# Side-chain replacements in a minibinder against a HicB-like antitoxin

The target is a protein from Atribacterota that contains a HicB-like antitoxin domain, and the sequence used may cover only one domain. Its site combines a helical surface, partly hydrophobic and bordered by glutamates, with neighboring β-strands.

Target sequence: MKKNGKKQYIVVTHVIKKENDQYVATCPEFNVSSFGETVEEANDNLKEAILLYLEGIEELKIRDQIFKEKSIATYTSKPKSIINDYKFEKKLGNQPFIKKEPLRVALWK

The starting design is a helical minibinder of 84 residues: MKAIFKAIRRRIKELSNDKRSRRQVFSLFLELFREYPEEGTEDAADLLAAFVSFLTALSKGSPEAVKEVAKQLNETIDRFLENQ

All structures and binding changes described here are computational predictions, not experimental observations. Each variant is built on the current lead, the best design up to that point, and compared with it.

## The strand side of the site

Asparagine in place of Leu15, with tyrosine in place of Lys60, is favored by the calculation and becomes the current lead. Binder position 15, in helix 1, has no persistent target contact in either form. In helix 3, Lys60 lies against target Asn45, whereas tyrosine also reaches target Phe35 and hydrogen-bonds to Glu48. Binder Thr56 gains a hydrogen bond to target Ser34. The added aromatic contact is a plausible source of the gain, though neither replacement is tested alone.

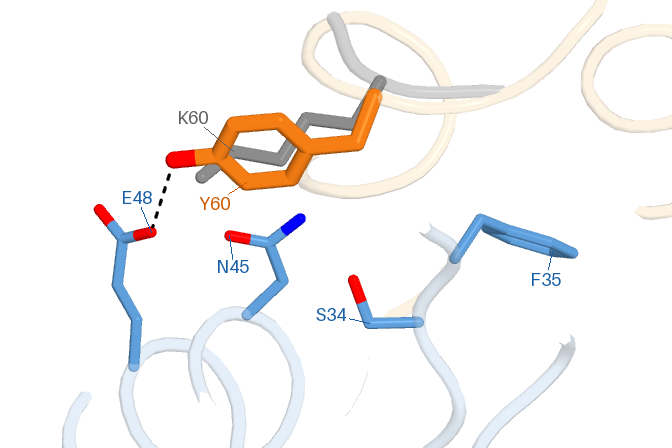
Tyrosine in place of binder Lys60 near target Phe35, Asn45 and Glu48, with the old side chain gray, the new one orange and target residues blue. Dashes in these pictures mark polar contacts in a single prediction; the discussion ignores those that don't recur across predictions.

The calculation favors leucine in place of Phe33, alanine in place of Thr56 and histidine in place of Ala65, and all three carry forward. In binder helix 4, Ala65 meets only target Phe35, while histidine extends to Glu19, Gln22 and Val24 and hydrogen-bonds to Gln22. Binder Leu33 keeps the contact with target Leu60. Binder Ala56 rests against target Ser34 but gives up threonine's hydrogen bonds, and binder Ser62 loses its side-chain bond to target Gln22. Histidine's wider coverage may outweigh these losses.

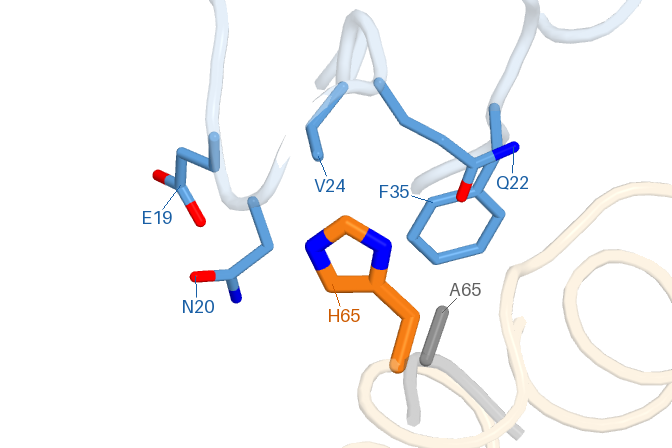
Histidine in place of binder Ala65, with target Glu19, Gln22, Val24 and Phe35.

## Along binder helix 3

Proline in place of Thr41, with glutamine in place of Glu42, leaves the calculated outcome about the same, so the lead stands. At the start of binder helix 3, proline keeps contact with target Ile62 and Gln65 but loses Ile66 and the hydrogen bond to Gln65. Glutamine removes a like-charge pairing with target Glu69. The effects may cancel, or both may be small.

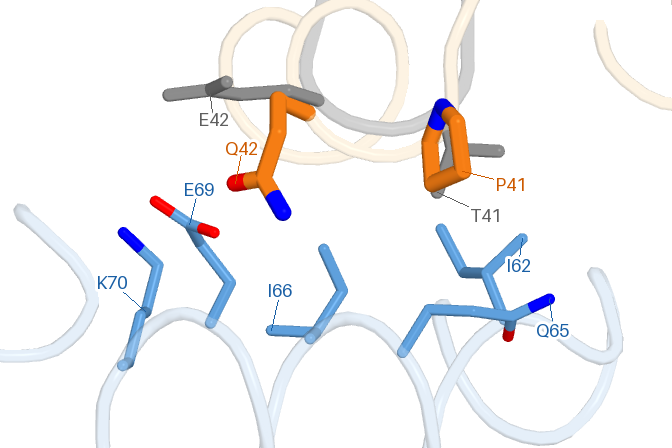
Proline in place of binder Thr41 and glutamine in place of Glu42, with target Ile62, Gln65, Ile66 and Glu69.

A variant with methionine in place of Leu55 and proline in place of Ala57 is strongly disfavored by the calculation and is dropped. Methionine makes fuller contact with target Leu52, and proline still meets target Phe35. However, binder Ser62 loses its backbone hydrogen bond to target Gln22, and binder His65 leaves target Val24. Proline lacks the amide hydrogen needed within a helix, so it may distort helix 3 and displace the loop that follows.

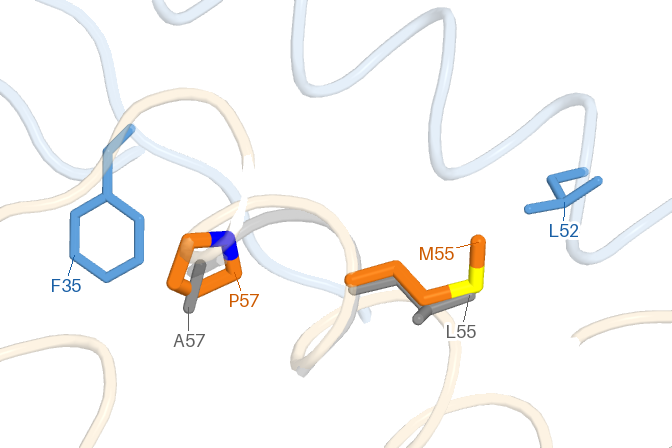
Proline in place of binder Ala57 and methionine in place of Leu55, with target Phe35 and Leu52.

Valine in place of Ala45 and valine in place of Glu68 are together neither favored nor disfavored by the calculation, and are not kept. Binder Val45 adds target Tyr53 to its contact with Ile66, and binder Val68, in helix 4, removes a negative charge near target Glu19. Binder Thr41 meanwhile loses its hold on target Gln65, which may offset any benefit.

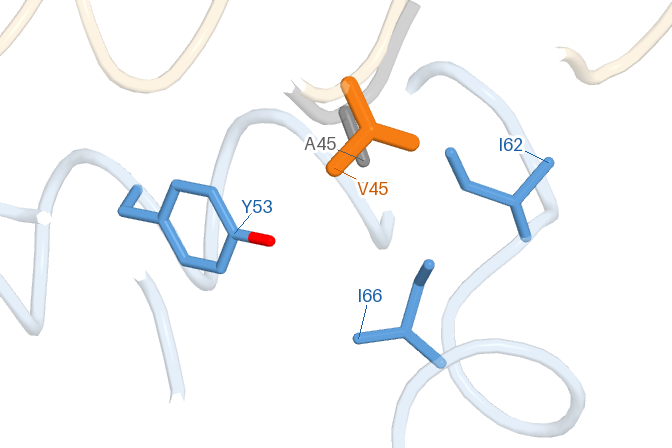
Valine in place of binder Ala45, with target Tyr53, Ile62 and Ile66.

## Polar contacts around the rim

With threonine in place of Ser62 and threonine in place of Glu64, the calculation shows no clear preference, and the lead is retained. Binder Thr62, in the loop before helix 4, preserves the backbone hydrogen bond to target Gln22 and adds side-chain contact with it. Binder position 64 only grazes target Asn20 before and after.

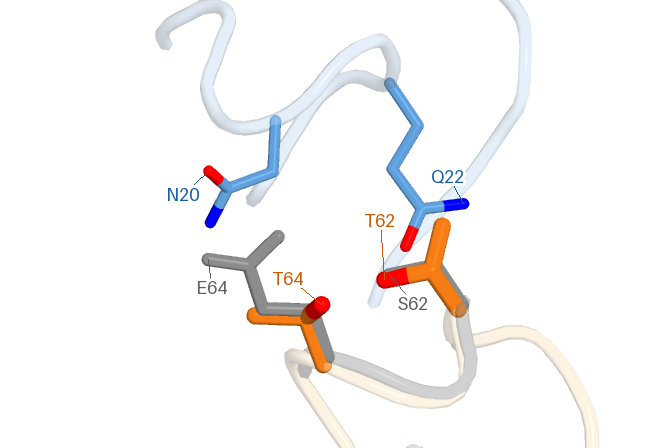
Threonine in place of binder Ser62 and of Glu64, with target Asn20 and Gln22.

Lysine in place of Arg34, with alanine in place of Ser62, is about neutral in the calculation and is not adopted. In binder helix 2, lysine maintains arginine's salt bridge to target Glu59. Alanine keeps the loop's bond to target Gln22, which uses the binder's backbone and needs no hydroxyl. Both replacements conserve the existing interaction, consistent with the unchanged result.

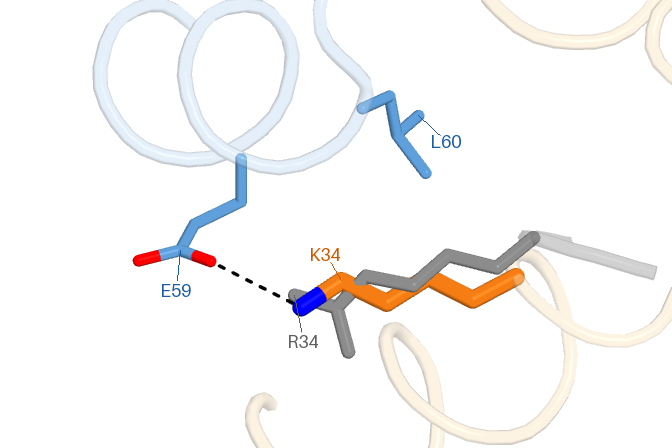
Lysine in place of binder Arg34, with target Glu59 and Leu60.

The calculation rates glutamine in place of Ser53, plus phenylalanine in place of Tyr60, level with the lead, which stays. Binder Gln53 keeps the hydrogen bond to the backbone of target Ser33 and adds one to its side chain. Binder Phe60 still lies against target Phe35 and Asn45 but cannot bond to Glu48. The ring may therefore matter more than the hydroxyl, unless glutamine compensates for the lost bond.

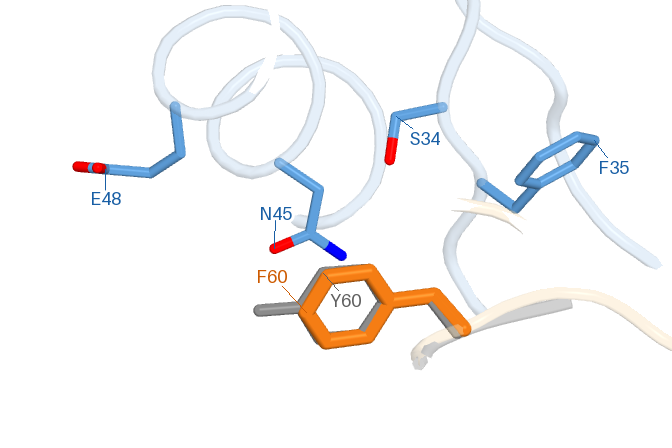
Phenylalanine in place of binder Tyr60, with target Phe35, Asn45 and Glu48.

## The patch around target Ile62

Proline in place of Thr41, now with valine in place of Ala44, is favored by the calculation, and this variant takes the lead. Proline again contacts target Ile62 and Gln65. Binder Ala44 has no lasting target contact, whereas the larger valine reaches Ile62. Since the earlier proline variant is neutral, this new hydrophobic contact is the likelier contributor, although valine is not tested alone.

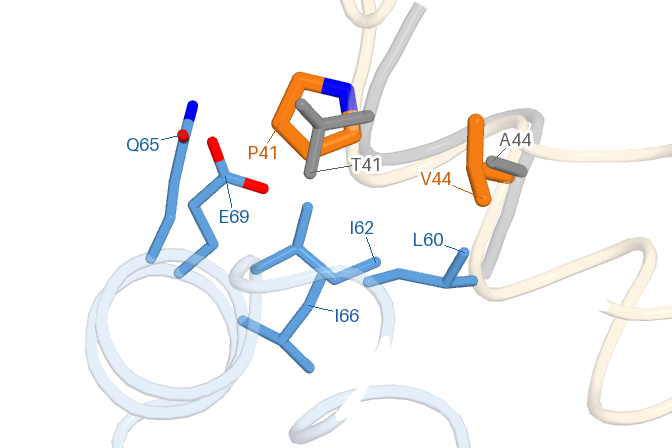
Proline in place of binder Thr41 and valine in place of Ala44, with target Leu60, Ile62 and Gln65.

The calculation favors alanine in place of Pro37 combined with valine in place of Leu48, and both are kept. Binder Ala37, at the end of helix 2, gains only marginal contact with target Leu60 and Ile62. In helix 3, Leu48 meets target Tyr53, Gly56 and Ile57, but valine retains only Tyr53. Binder Leu33 also loses target Leu60. These contacts do not explain the improvement.

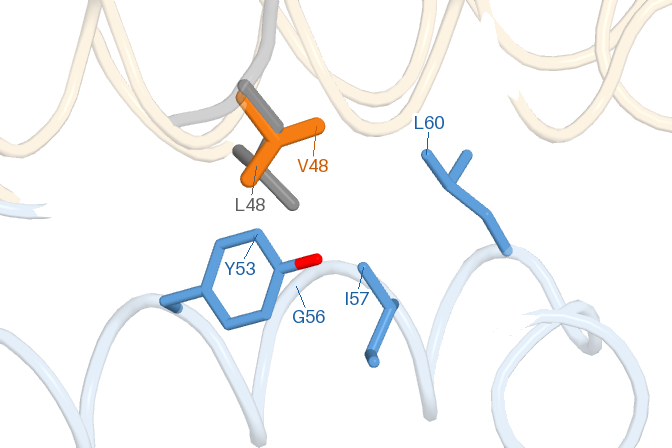
Valine in place of binder Leu48, with target Tyr53, Gly56 and Ile57.

## Binder helix 2 and the target helix

Glutamate in place of Phe26, with threonine in place of Ser62, is disfavored by the calculation and is discarded. The ring of binder Phe26 covers target Leu52 and Gly56, whereas glutamate only brushes Leu52. Binder Arg23 loses its salt bridge to target Glu55, and Thr62 here lacks the backbone bond to target Gln22. Threonine is tolerated in an earlier variant, so the likelier cause is exchanging a hydrophobic ring for an acid beside an acidic surface.

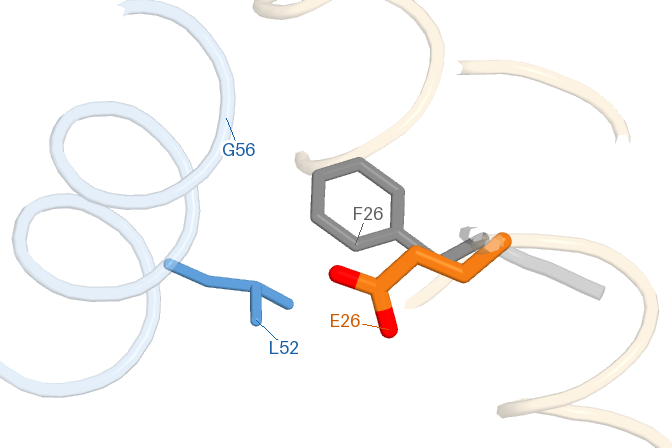
Glutamate in place of binder Phe26, with target Leu52 and Gly56.

The calculation disfavors methionine in place of Phe26, asparagine in place of Arg34 and valine in place of Ala45, leaving the lead unchanged. Methionine makes only slight contact with target Leu52 and Gly56. Asparagine meets target Leu60 but forfeits the salt bridge and hydrogen bond to Glu59. Binder Val45 again reaches target Tyr53, while binder Val44 loses target Ile62. The weakened contacts of helix 2 plausibly contribute, but the effects cannot be separated.

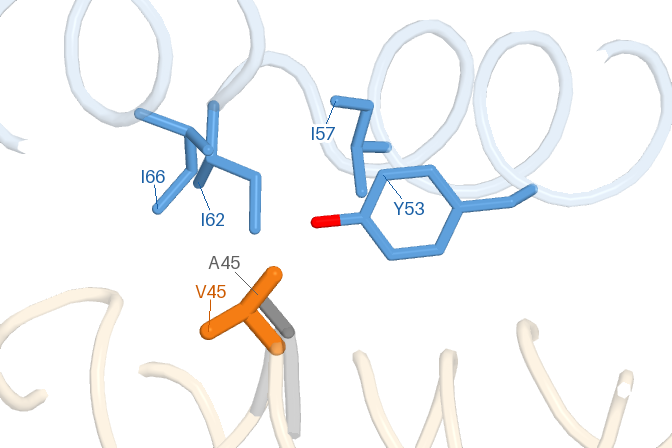
Valine in place of binder Ala45, with target Tyr53, Ile62 and Ile66.

## Around target Phe35

Threonine in place of Ser53, with glutamate in place of Ala57, is heavily disfavored by the calculation and is not kept. Threonine preserves the bond to the backbone of target Ser33. Glutamate sets a larger, charged group against target Phe35, and binder Tyr60 and Ser62 both lose their backbone bonds to target Gln22. Together with the earlier proline result, this suggests that binder position 57 needs a small, helix-compatible residue to keep the following loop seated.

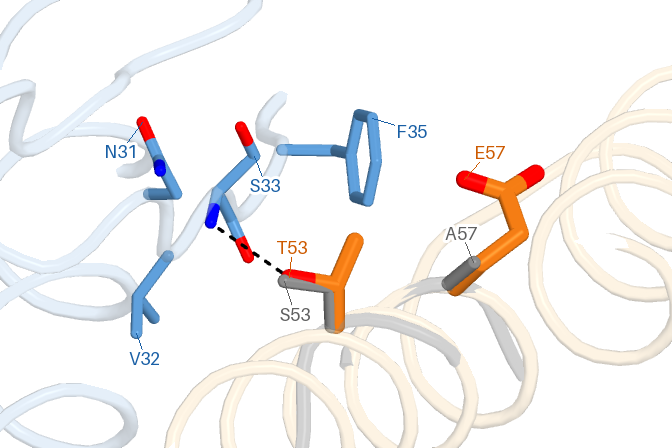
Threonine in place of binder Ser53 and glutamate in place of Ala57, with target Ser33 and Phe35.

A variant carrying aspartate in place of Ala37 and isoleucine in place of Val69 is disfavored by the calculation, so the lead holds. Aspartate loses the light contact with target Leu60 and Ile62, and binder Arg34 loses its bond to the backbone of target Glu59. In binder helix 4, isoleucine meets target Phe35 just as valine does. An acid may suit the hydrophobic patch poorly, though crowding by isoleucine remains possible.

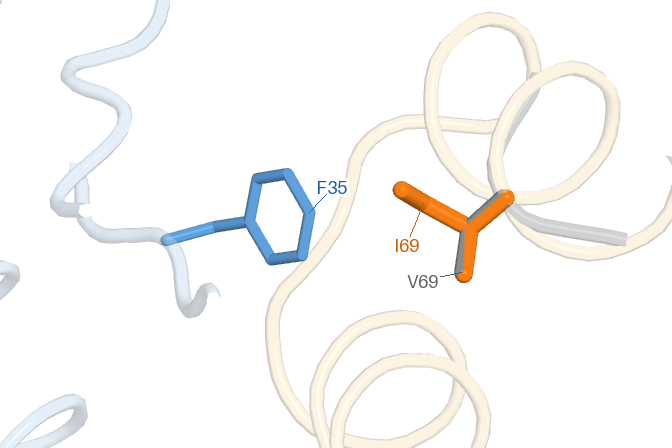
Isoleucine in place of binder Val69, with target Phe35.

## The helical surface and its edges

Tyrosine in place of Phe26, with isoleucine in place of Val44, makes little difference to the calculation and is not carried forward. Tyrosine stays against target Leu52 and hydrogen-bonds to its backbone, but loses Gly56. Isoleucine keeps the contact with target Ile62. The contrast with the glutamate and methionine variants suggests that an aromatic ring suits binder position 26.

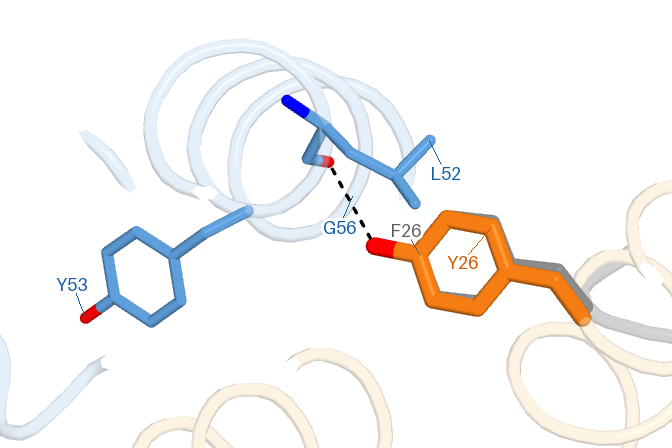
Tyrosine in place of binder Phe26, with target Leu52 and Gly56.

The calculation disfavors leucine in place of Ala37 together with leucine in place of Pro41, and neither is retained. Binder Leu37 still only skims target Leu60 and Ile62, and Leu41 meets the same target residues as proline, Ile62 and Gln65. Binder Val44, however, loses target Ile62. The added bulk brings no new partners and may push valine away from the patch.

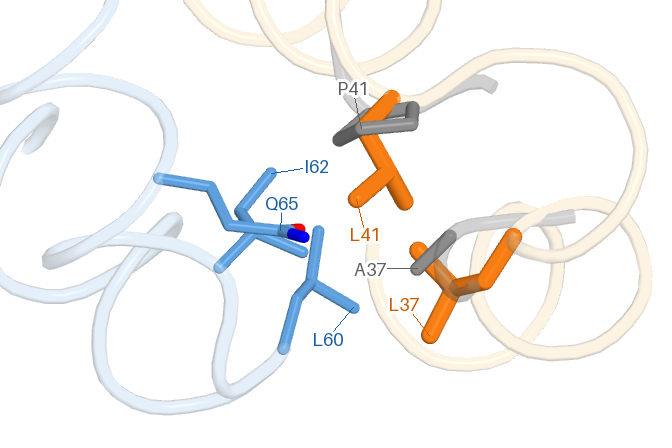
Leucine in place of binder Pro41 and of Ala37, with target Leu60, Ile62 and Gln65.

Glutamate in place of Ala3, with lysine in place of Ser59, is about neutral in the calculation, and the lead remains. Binder position 3, in helix 1, stays clear of the target. In helix 3, lysine forms a salt bridge to target Glu48 where serine has no regular contact. Exposed salt bridges often yield little because both charges are already well solvated, which may apply here.

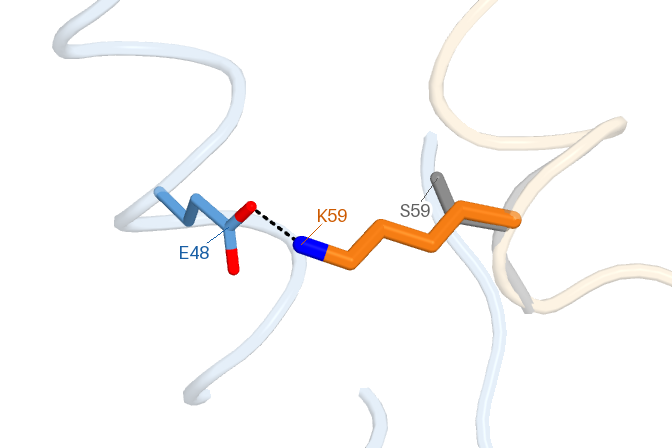
Lysine in place of binder Ser59, with target Glu48.

## What the target wants from a binder

The best design carries Asn15, Leu33, Ala37, Pro41, Val44, Val48, Ala56, Tyr60 and His65. The calculation strongly favors it over the starting design, and its interface is predicted with confidence.

Final sequence: MKAIFKAIRRRIKENSNDKRSRRQVFSLFLELLREYAEEGPEDVADLVAAFVSFLAALSYGSPEHVKEVAKQLNETIDRFLENQ

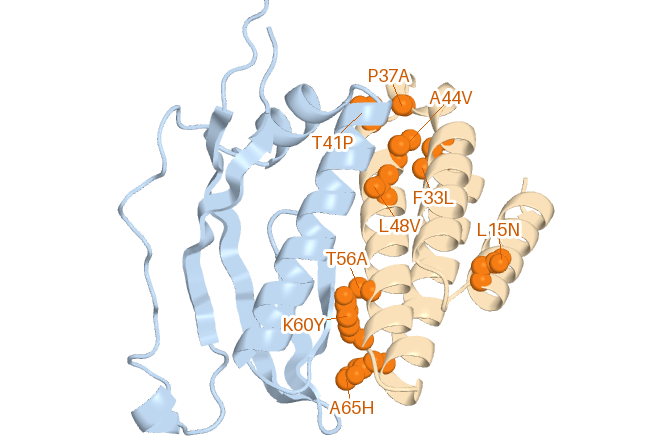
The final complex, with the target pale blue, the binder pale orange and side chains that differ from the start as orange spheres.

On the strand side, the predictions favor surrounding target Phe35 with an aromatic residue at binder position 60, alanine at 57, histidine at 65 and valine at 69. Histidine also reaches target Gln22, as does the backbone at binder positions 60 and 62. Binder position 53 supplies a hydrogen bond to the backbone of target Ser33.

On the helical side, they favor a ring at binder position 26 over target Leu52, with Leu30 alongside and compact hydrophobic residues at 41, 44, 45, 48, 49 and 52 facing the surface from target Ala49 to Ile66. Binder Lys19, Arg23 and Arg34 pair with target Glu48, Glu55 and Glu59, and lysine appears acceptable at 34.

The variants to avoid, according to the predictions, are above all those with proline or glutamate at binder position 57. Others lose the ring at 26 or the positive charge at 34, put aspartate at 37, or add bulk at 37 and 41. These preferences are inferred from combined replacements, and an extra polar contact does not reliably improve predicted binding.